Researcher: A loop phenylalanine stands out at this site on the NlpC/P60 domain-containing protein from Candidatus Woesearchaeota.

The target sequence is: MIQPKPIAQEHCTGCAVACVASACGISYAAALKLFTHQEHAGFRGYYCPEVVAALQKAGLRYAWRKVTGKNRALLRKEGAIVFVGSSTRYPLGHFLLKTRKGWMNIPAIGDVRAGFCSRLPGKAQWVIYPQGALG

The starting minibinder is: MSLREKVEEFREVIKEISSQKPENSVEKNKQQLKELMELGSSIQSLLIEVANSSLSEEEKEQLRISLYHIMKDIAKLADEAYERLEKLQ

Modelled complex:
């Protein structure tokens, strides 16, 4: 069960790190250490396989898939991490975490509105979803 | 120099990197990745500077979006360099 508090991203492309931190119940700094290439938070961001690998290091078994009409139910799973695609507001896209309070949204650096929203701010393209603990 | 001029300066730097011939050596691709990482750090500092400025909220939003578009270009160039490194190694 996820007991999320909003976690601010500390790097301009670090929204995935904030999602992992919240899903694991750890600090942003601790979550960053789970990523093989920590430096990517500052200039590149992360792709779904990298996020899954970071979660696995924390003992959480996740998988990832492209969102389709057949699998949209995955978006309702508590702890799912969704990637919404490029938009005017999020040119690189954005990762959000599904919680009991809605989607945890960590805005870009310089935008103070970290928090929860009831609707995704864009089209869901990829979903990273829980399969259970690794033990 | 105004914040808008600083943003345009970064845009010109990315244009120059994009126009260069792809590097065919491990060493030069690693150097380009280091350069892109340093640019990402500089853009983050500028994002904070914009947020703390006396500009209108509309102008702050415009500059933030512009800087994230530059970050998108940086990410693309980084991916291309990683792809070249994968083939060379």
């Amino acid at each position: 069960m996820i007991q999320p508090k909003p976690i601010a991203q500390e790097h301009c492309t670090g929204c995935a790190v904030a999602c992992v931190a919240s899903a694991c119940g750890i600090s942003y700094a601790a979550a960053l250490k789970l990523f093989t290439h920590q430096e990517h938070a500052g200039f590149r961001g992360y792709y779904c396989p990298e996020v899954v690998a970071a979660l696995q290091k924390a003992g959480l078994r996740y998988a990832w898939r492209k969102v389709t009409g057949k699998n949209r139910a995955l978006l309702r799973k508590e702890g799912a991490i969704v990637f919404v695609g490029s938009s005017t507001r999020y040119p690189l896209g954005h990762f959000l975490l599904k919680t009991r309070k809605g989607w945890m949204n960590i805005p870009a650096i310089g935008d103070v509105r970290a928090g929860f929203c009831s609707r995704l701010p864009g089209k869901a393209q990829w979903v990273i979803y829980p399969q259970g603990a690794l033990g | 120099m105004s914040l808008r001029e600083k943003v345009e300066e970064f845009r010109e730097v990315i244009k120059e990197i994009s126009s260069q011939k792809p590097e065919n050596s491990v060493e030069k691709n690693k150097q380009q990745l280091k350069e892109l990482m340093e640019l990402g750090s500089s853009i983050q500092s500028l994002l904070i500077e914009v947020a703390n400025s006396s500009l209108s909220e509309e102008e702050k939003e415009q500059l933030r979006i512009s800087l994230y578009h530059i970050m998108k270009d940086i990410a693309k160039l980084a991916d291309e360099a990683y792809e070249r490194l994968e083939k060379l190694q």

How do they meet?

Modeller: Binder helices 2 and 3 flank that residue, target Phe43, and also contact the loops bearing target Cys12, Leu92 and Ile109. All structures and binding effects here are computed, with no experimental measurement. Each variant is compared with the template, the best design so far.

Researcher: What does L33A/L47N do in helix 2?

Modeller: It ranks far lower. Binder Leu33 grazes target Phe43, and Leu47 rests against target Ile109. Shrinking one and making the other polar plausibly removes hydrophobic contact, but the variant has no reliable pose to confirm this.

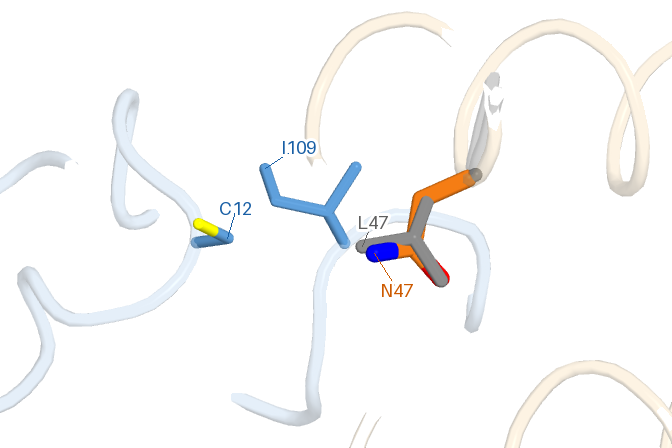
L47N, overlaid on the earlier design's pose near target Cys12 and Ile109, with the old side chain gray, the new one orange and target residues blue. Throughout, dashed lines are the polar contacts of just the one model drawn; the text follows the consensus of the predictions, so the two can differ.

Researcher: And R64E/Y82W, in helix 3?

Modeller: Predicted binding is greatly reduced. Binder Arg64 lies near the like-charged target Arg89, while Tyr82 hydrogen-bonds to target His40. Glutamate might ease the repulsion and tryptophan might be too bulky, but with the variant's placement uncertain, the cause is unresolved.

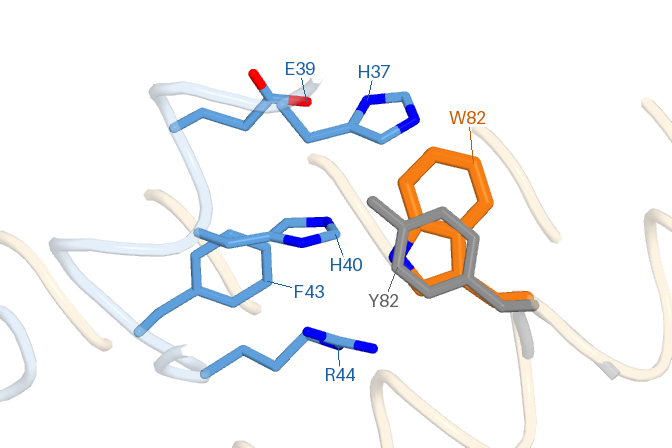
Y82W beside target His40, Phe43 and Arg44.

Researcher: How does L36F/M71L fare?

Modeller: It ranks higher and becomes the template. In helix 2, Phe36 keeps leucine's contact with target Phe43. In helix 3, Leu71 retains methionine's contact with target Cys12 but leaves Phe43. Binder Arg64 also gains a hydrogen bond to the target Arg89 backbone. Pairing aromatic rings may help, though neither substitution is tested alone.

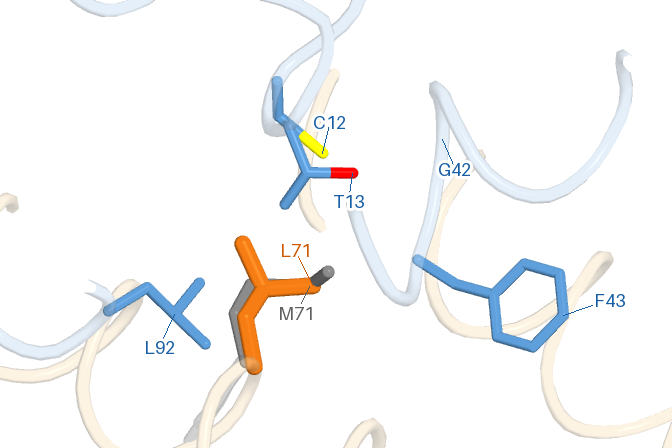
M71L near target Cys12, Phe43 and Leu92.

Researcher: What about A75R, in helix 3?

Modeller: It is expected to enhance affinity and is carried forward. Alanine touches only target Arg44, whereas arginine also reaches target Leu92, and binder Tyr82 gains packing against Arg44. The long side chain probably bridges the two loops well enough to outweigh the nearby positive charge.

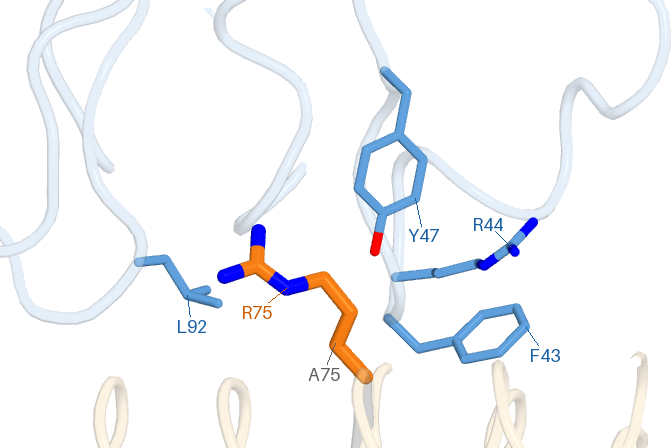
A75R with target Arg44, Tyr47 and Leu92.

Researcher: What happens with G40P/A78L?

Modeller: This variant ranks far lower. Both new side chains press against target Phe43, which glycine and alanine only brush, but binder Phe36 loses that ring and Gln44 stops packing against target Cys12. Proline may distort helix 2, or the added bulk may displace useful neighbours.

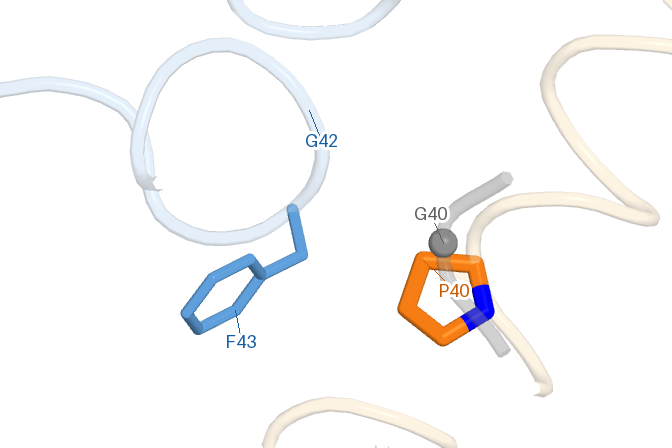
G40P beside target Gly42 and Phe43.

Researcher: And M37H/R75W?

Modeller: Predicted binding is reduced. In helix 2, His37 keeps methionine's contacts with target Glu39 and Phe43. Trp75 retains arginine's partners and adds a hydrogen bond to target Tyr47, while binder Tyr82 loses its packing against target Arg44. That loss may offset the new bond, but the contacts give no clear explanation.

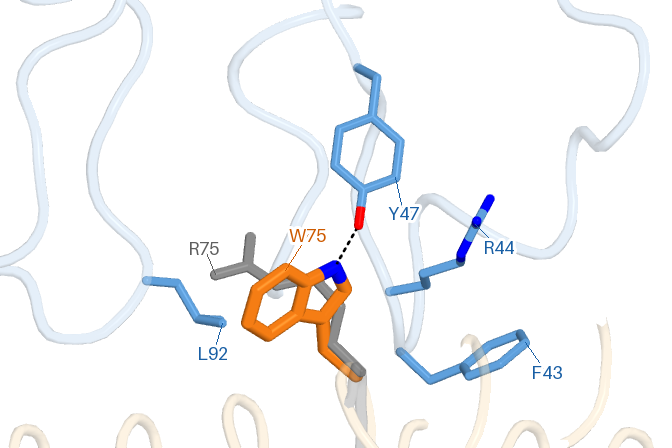
R75W among target Arg44, Tyr47 and Leu92.

Researcher: Where does Q44M/R75A rank?

Modeller: Far lower. Gln44, in helix 2, hydrogen-bonds to the backbone of target Glu10 and Cys12, and methionine makes neither bond. Returning to Ala75 also gives up the contact with target Leu92, undoing an earlier gain. Both losses probably contribute.

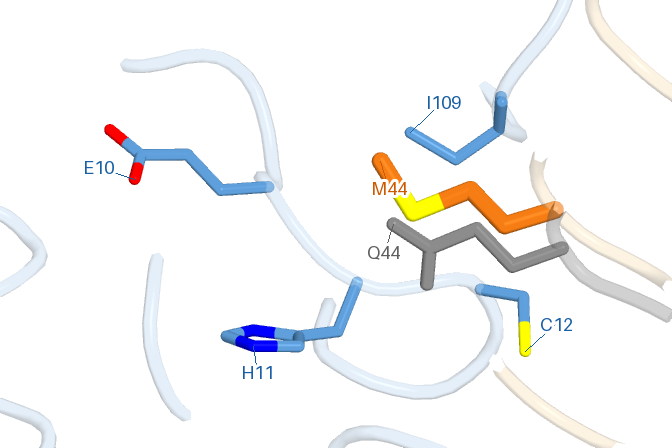
Q44M near target Glu10, His11 and Cys12.

Researcher: What does I74S do by itself?

Modeller: It is expected to reduce affinity. Ile74, in helix 3, lies against target Phe43, whereas serine makes no lasting target contact. A small polar side chain seems a poor replacement for hydrophobic cover on that ring.

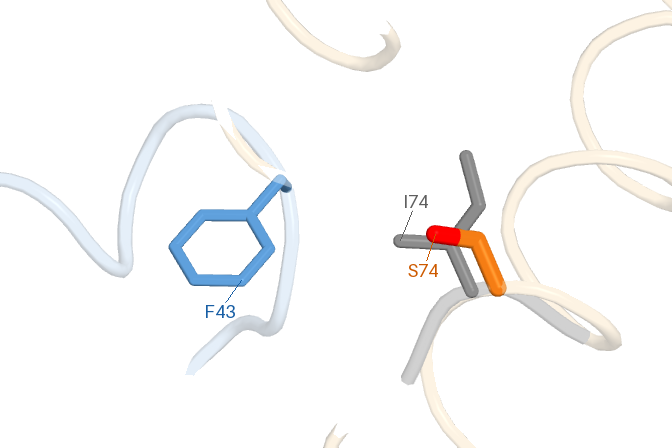
I74S beside target Phe43.

Researcher: How about K72R/I74L?

Modeller: The pair ranks lower. Like lysine, Arg72 hydrogen-bonds to target Ser86 and touches target Leu92. Leu74, however, only skims target Phe43, and binder Arg64 loses its backbone bond. Isoleucine's shape may matter as well as its hydrophobicity, although the substitutions are not separated.

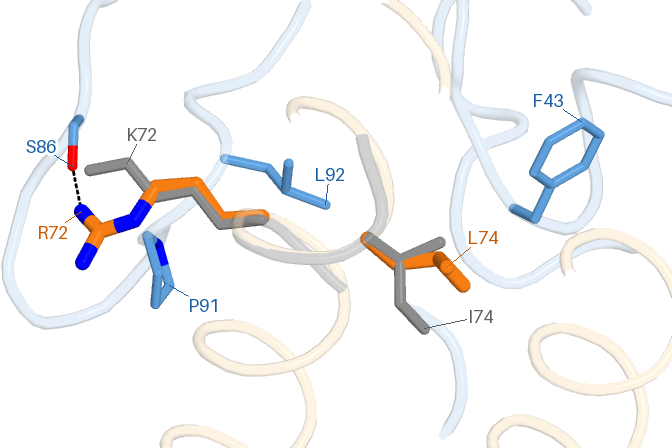
K72R/I74L with target Phe43, Ser86 and Leu92.

Researcher: And Y68F/R75N, both in helix 3?

Modeller: Predicted binding is sharply reduced. Without tyrosine's hydroxyl, Phe68 cannot hydrogen-bond to the target Cys12 backbone, and it also loses target Leu92. Asn75 keeps arginine's packing partners and adds a bond to the target Arg44 backbone. This points toward the missing hydroxyl, without ruling out a cost from replacing Arg75.

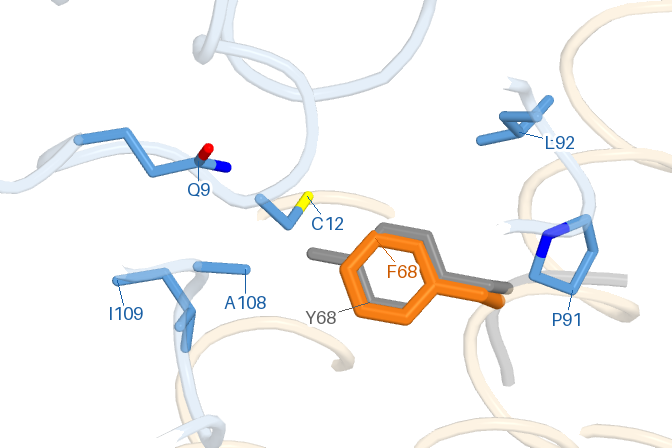
Y68F near target Cys12, Pro91 and Leu92.

Researcher: What is the effect of Q44D?

Modeller: It ranks lower. Aspartate keeps glutamine's packing and its bond to target Cys12, but loses the bond to the target Glu10 backbone. Binder Arg64 loses its backbone bond too. Glutamine likely fits better because it is longer, neutral and able both to donate and accept hydrogen bonds.

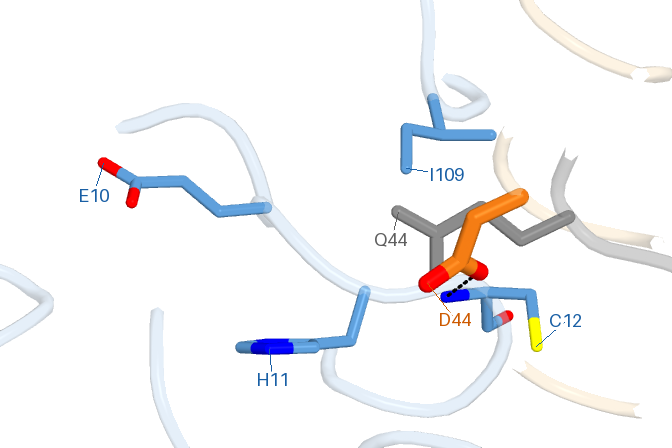
Q44D alongside target Glu10, His11 and Cys12.

Researcher: What comes of N24E/R64F?

Modeller: It is expected to reduce affinity. Binder position 24, in a loop, has no stable target contact either way. Phe64 settles against target Gly110 but gives up arginine's bond to the target Arg89 backbone, plausibly an unfavorable exchange.

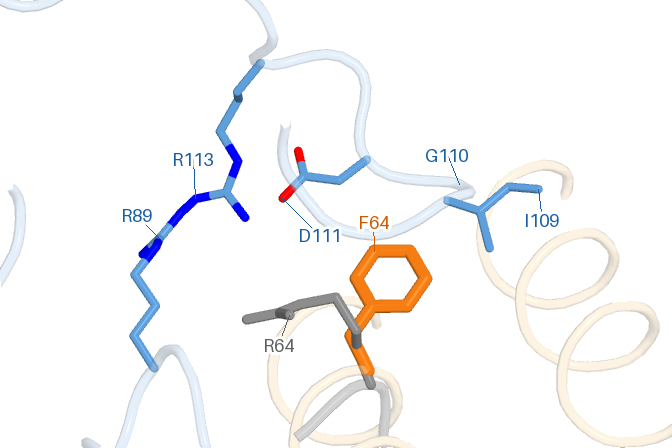
R64F near target Arg89, Gly110 and Asp111.

Researcher: And R75Q/A78H?

Modeller: That variant ranks far lower. Gln75 trades packing on target Arg44 for backbone bonds to it and to Phe43, and His78 contacts the Phe43 ring more fully than alanine. However, binder Asp79 loses its salt bridge to target Arg44 and its bond to target Tyr47, while Tyr82 loses its bond to target His40. The new contacts appear to cost a more valuable polar network.

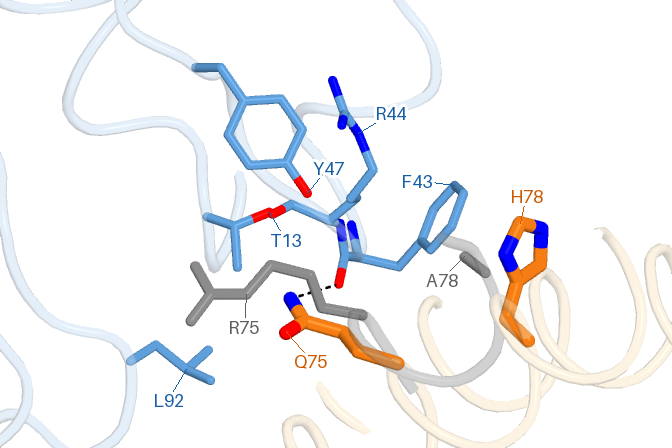
R75Q/A78H with target Phe43, Arg44 and Tyr47.

Researcher: How does I65Y/I74V compare?

Modeller: Predicted binding is reduced. In helix 3, Tyr65 contacts target Thr88 and Pro91 in place of isoleucine's partner, Arg89. That target arginine also loses its salt bridge with binder Glu61 and its backbone bond with Arg64. Val74 still touches target Phe43, so the disturbance around Arg89 is the more visible candidate cause.

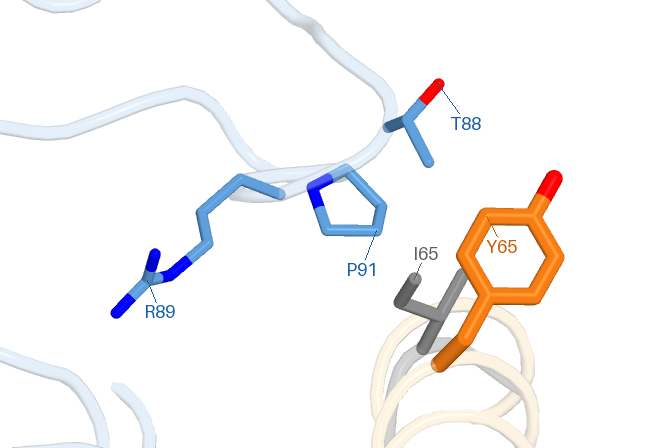
I65Y beside target Thr88, Arg89 and Pro91.

Researcher: What about M37Q/Y82L?

Modeller: Predicted binding is improved, and this becomes the template. Gln37 keeps methionine's contacts with target Glu39 and Phe43. Leu82 still lies against target His40 and Arg44, though tyrosine's hydrogen bond is gone. That bond appears dispensable here, but the contacts do not explain the gain or assign it to either substitution.

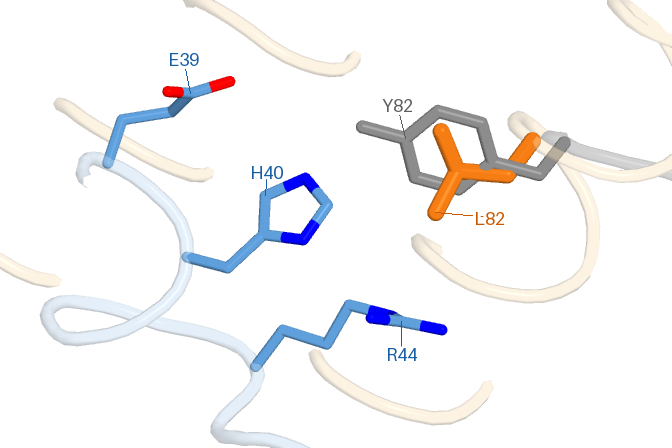
Y82L near target Glu39, His40 and Arg44.

Researcher: And L71K/I74L?

Modeller: It ranks far lower. In the template, Leu71 touches target Cys12 and Ile74 touches target Phe43, but the variant cannot be placed with confidence. Lysine may bring an unpaired charge into this nonpolar patch, and Leu74 may add to the cost.

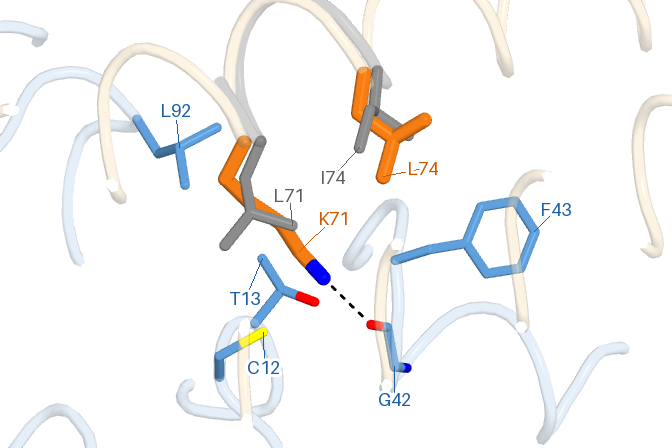
L71K/I74L with target Cys12, Phe43 and Leu92.

Researcher: Which design is best overall?

Modeller: The one carrying L36F/M37Q/M71L/A75R/Y82L. It ranks far higher than the start, and its interface is predicted with confidence.

Its sequence is: MSLREKVEEFREVIKEISSQKPENSVEKNKQQLKEFQELGSSIQSLLIEVANSSLSEEEKEQLRISLYHILKDIRKLADEALERLEKLQ

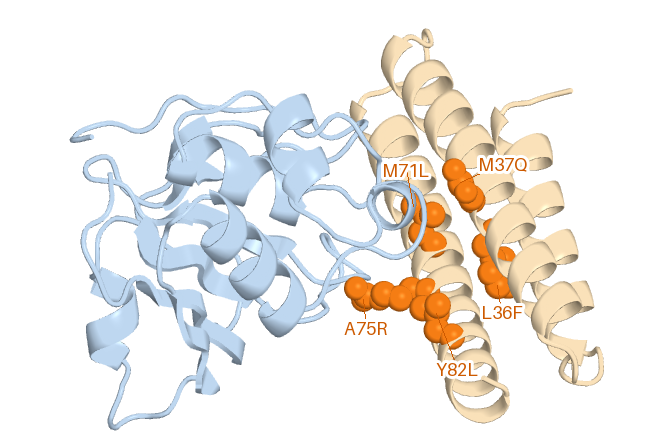
The final complex, with the target pale blue, the binder pale orange and side chains that differ from the start as orange spheres.

Researcher: So what does this target want from a binder?

Modeller: The predictions favor well-fitted hydrophobic side chains, with binder Phe36 and Ile74 on target Phe43, Leu71 on target Cys12 and Leu47 on target Ile109. They also favor hydrogen bonds to the target's loop backbones, supplied by the Gln44 amide, the Tyr68 hydroxyl and Arg64. Further along helix 3, Lys72 bonds to target Ser86, a long Arg75 spans target Arg44 and Leu92, acidic Asp79 pairs with Arg44, and leucine suffices at 82. Single substitutions support Gln44, Ile74 and Arg75, while the rest is inferred from paired substitutions or contacts alone.

They disfavor a small polar residue at binder position 74 and loss of the amide at 44. Less certainly, they argue against proline within helix 2, charge at 71, removing the hydroxyl at 68 and extra bulk at 78, where added contacts come with the loss of established ones.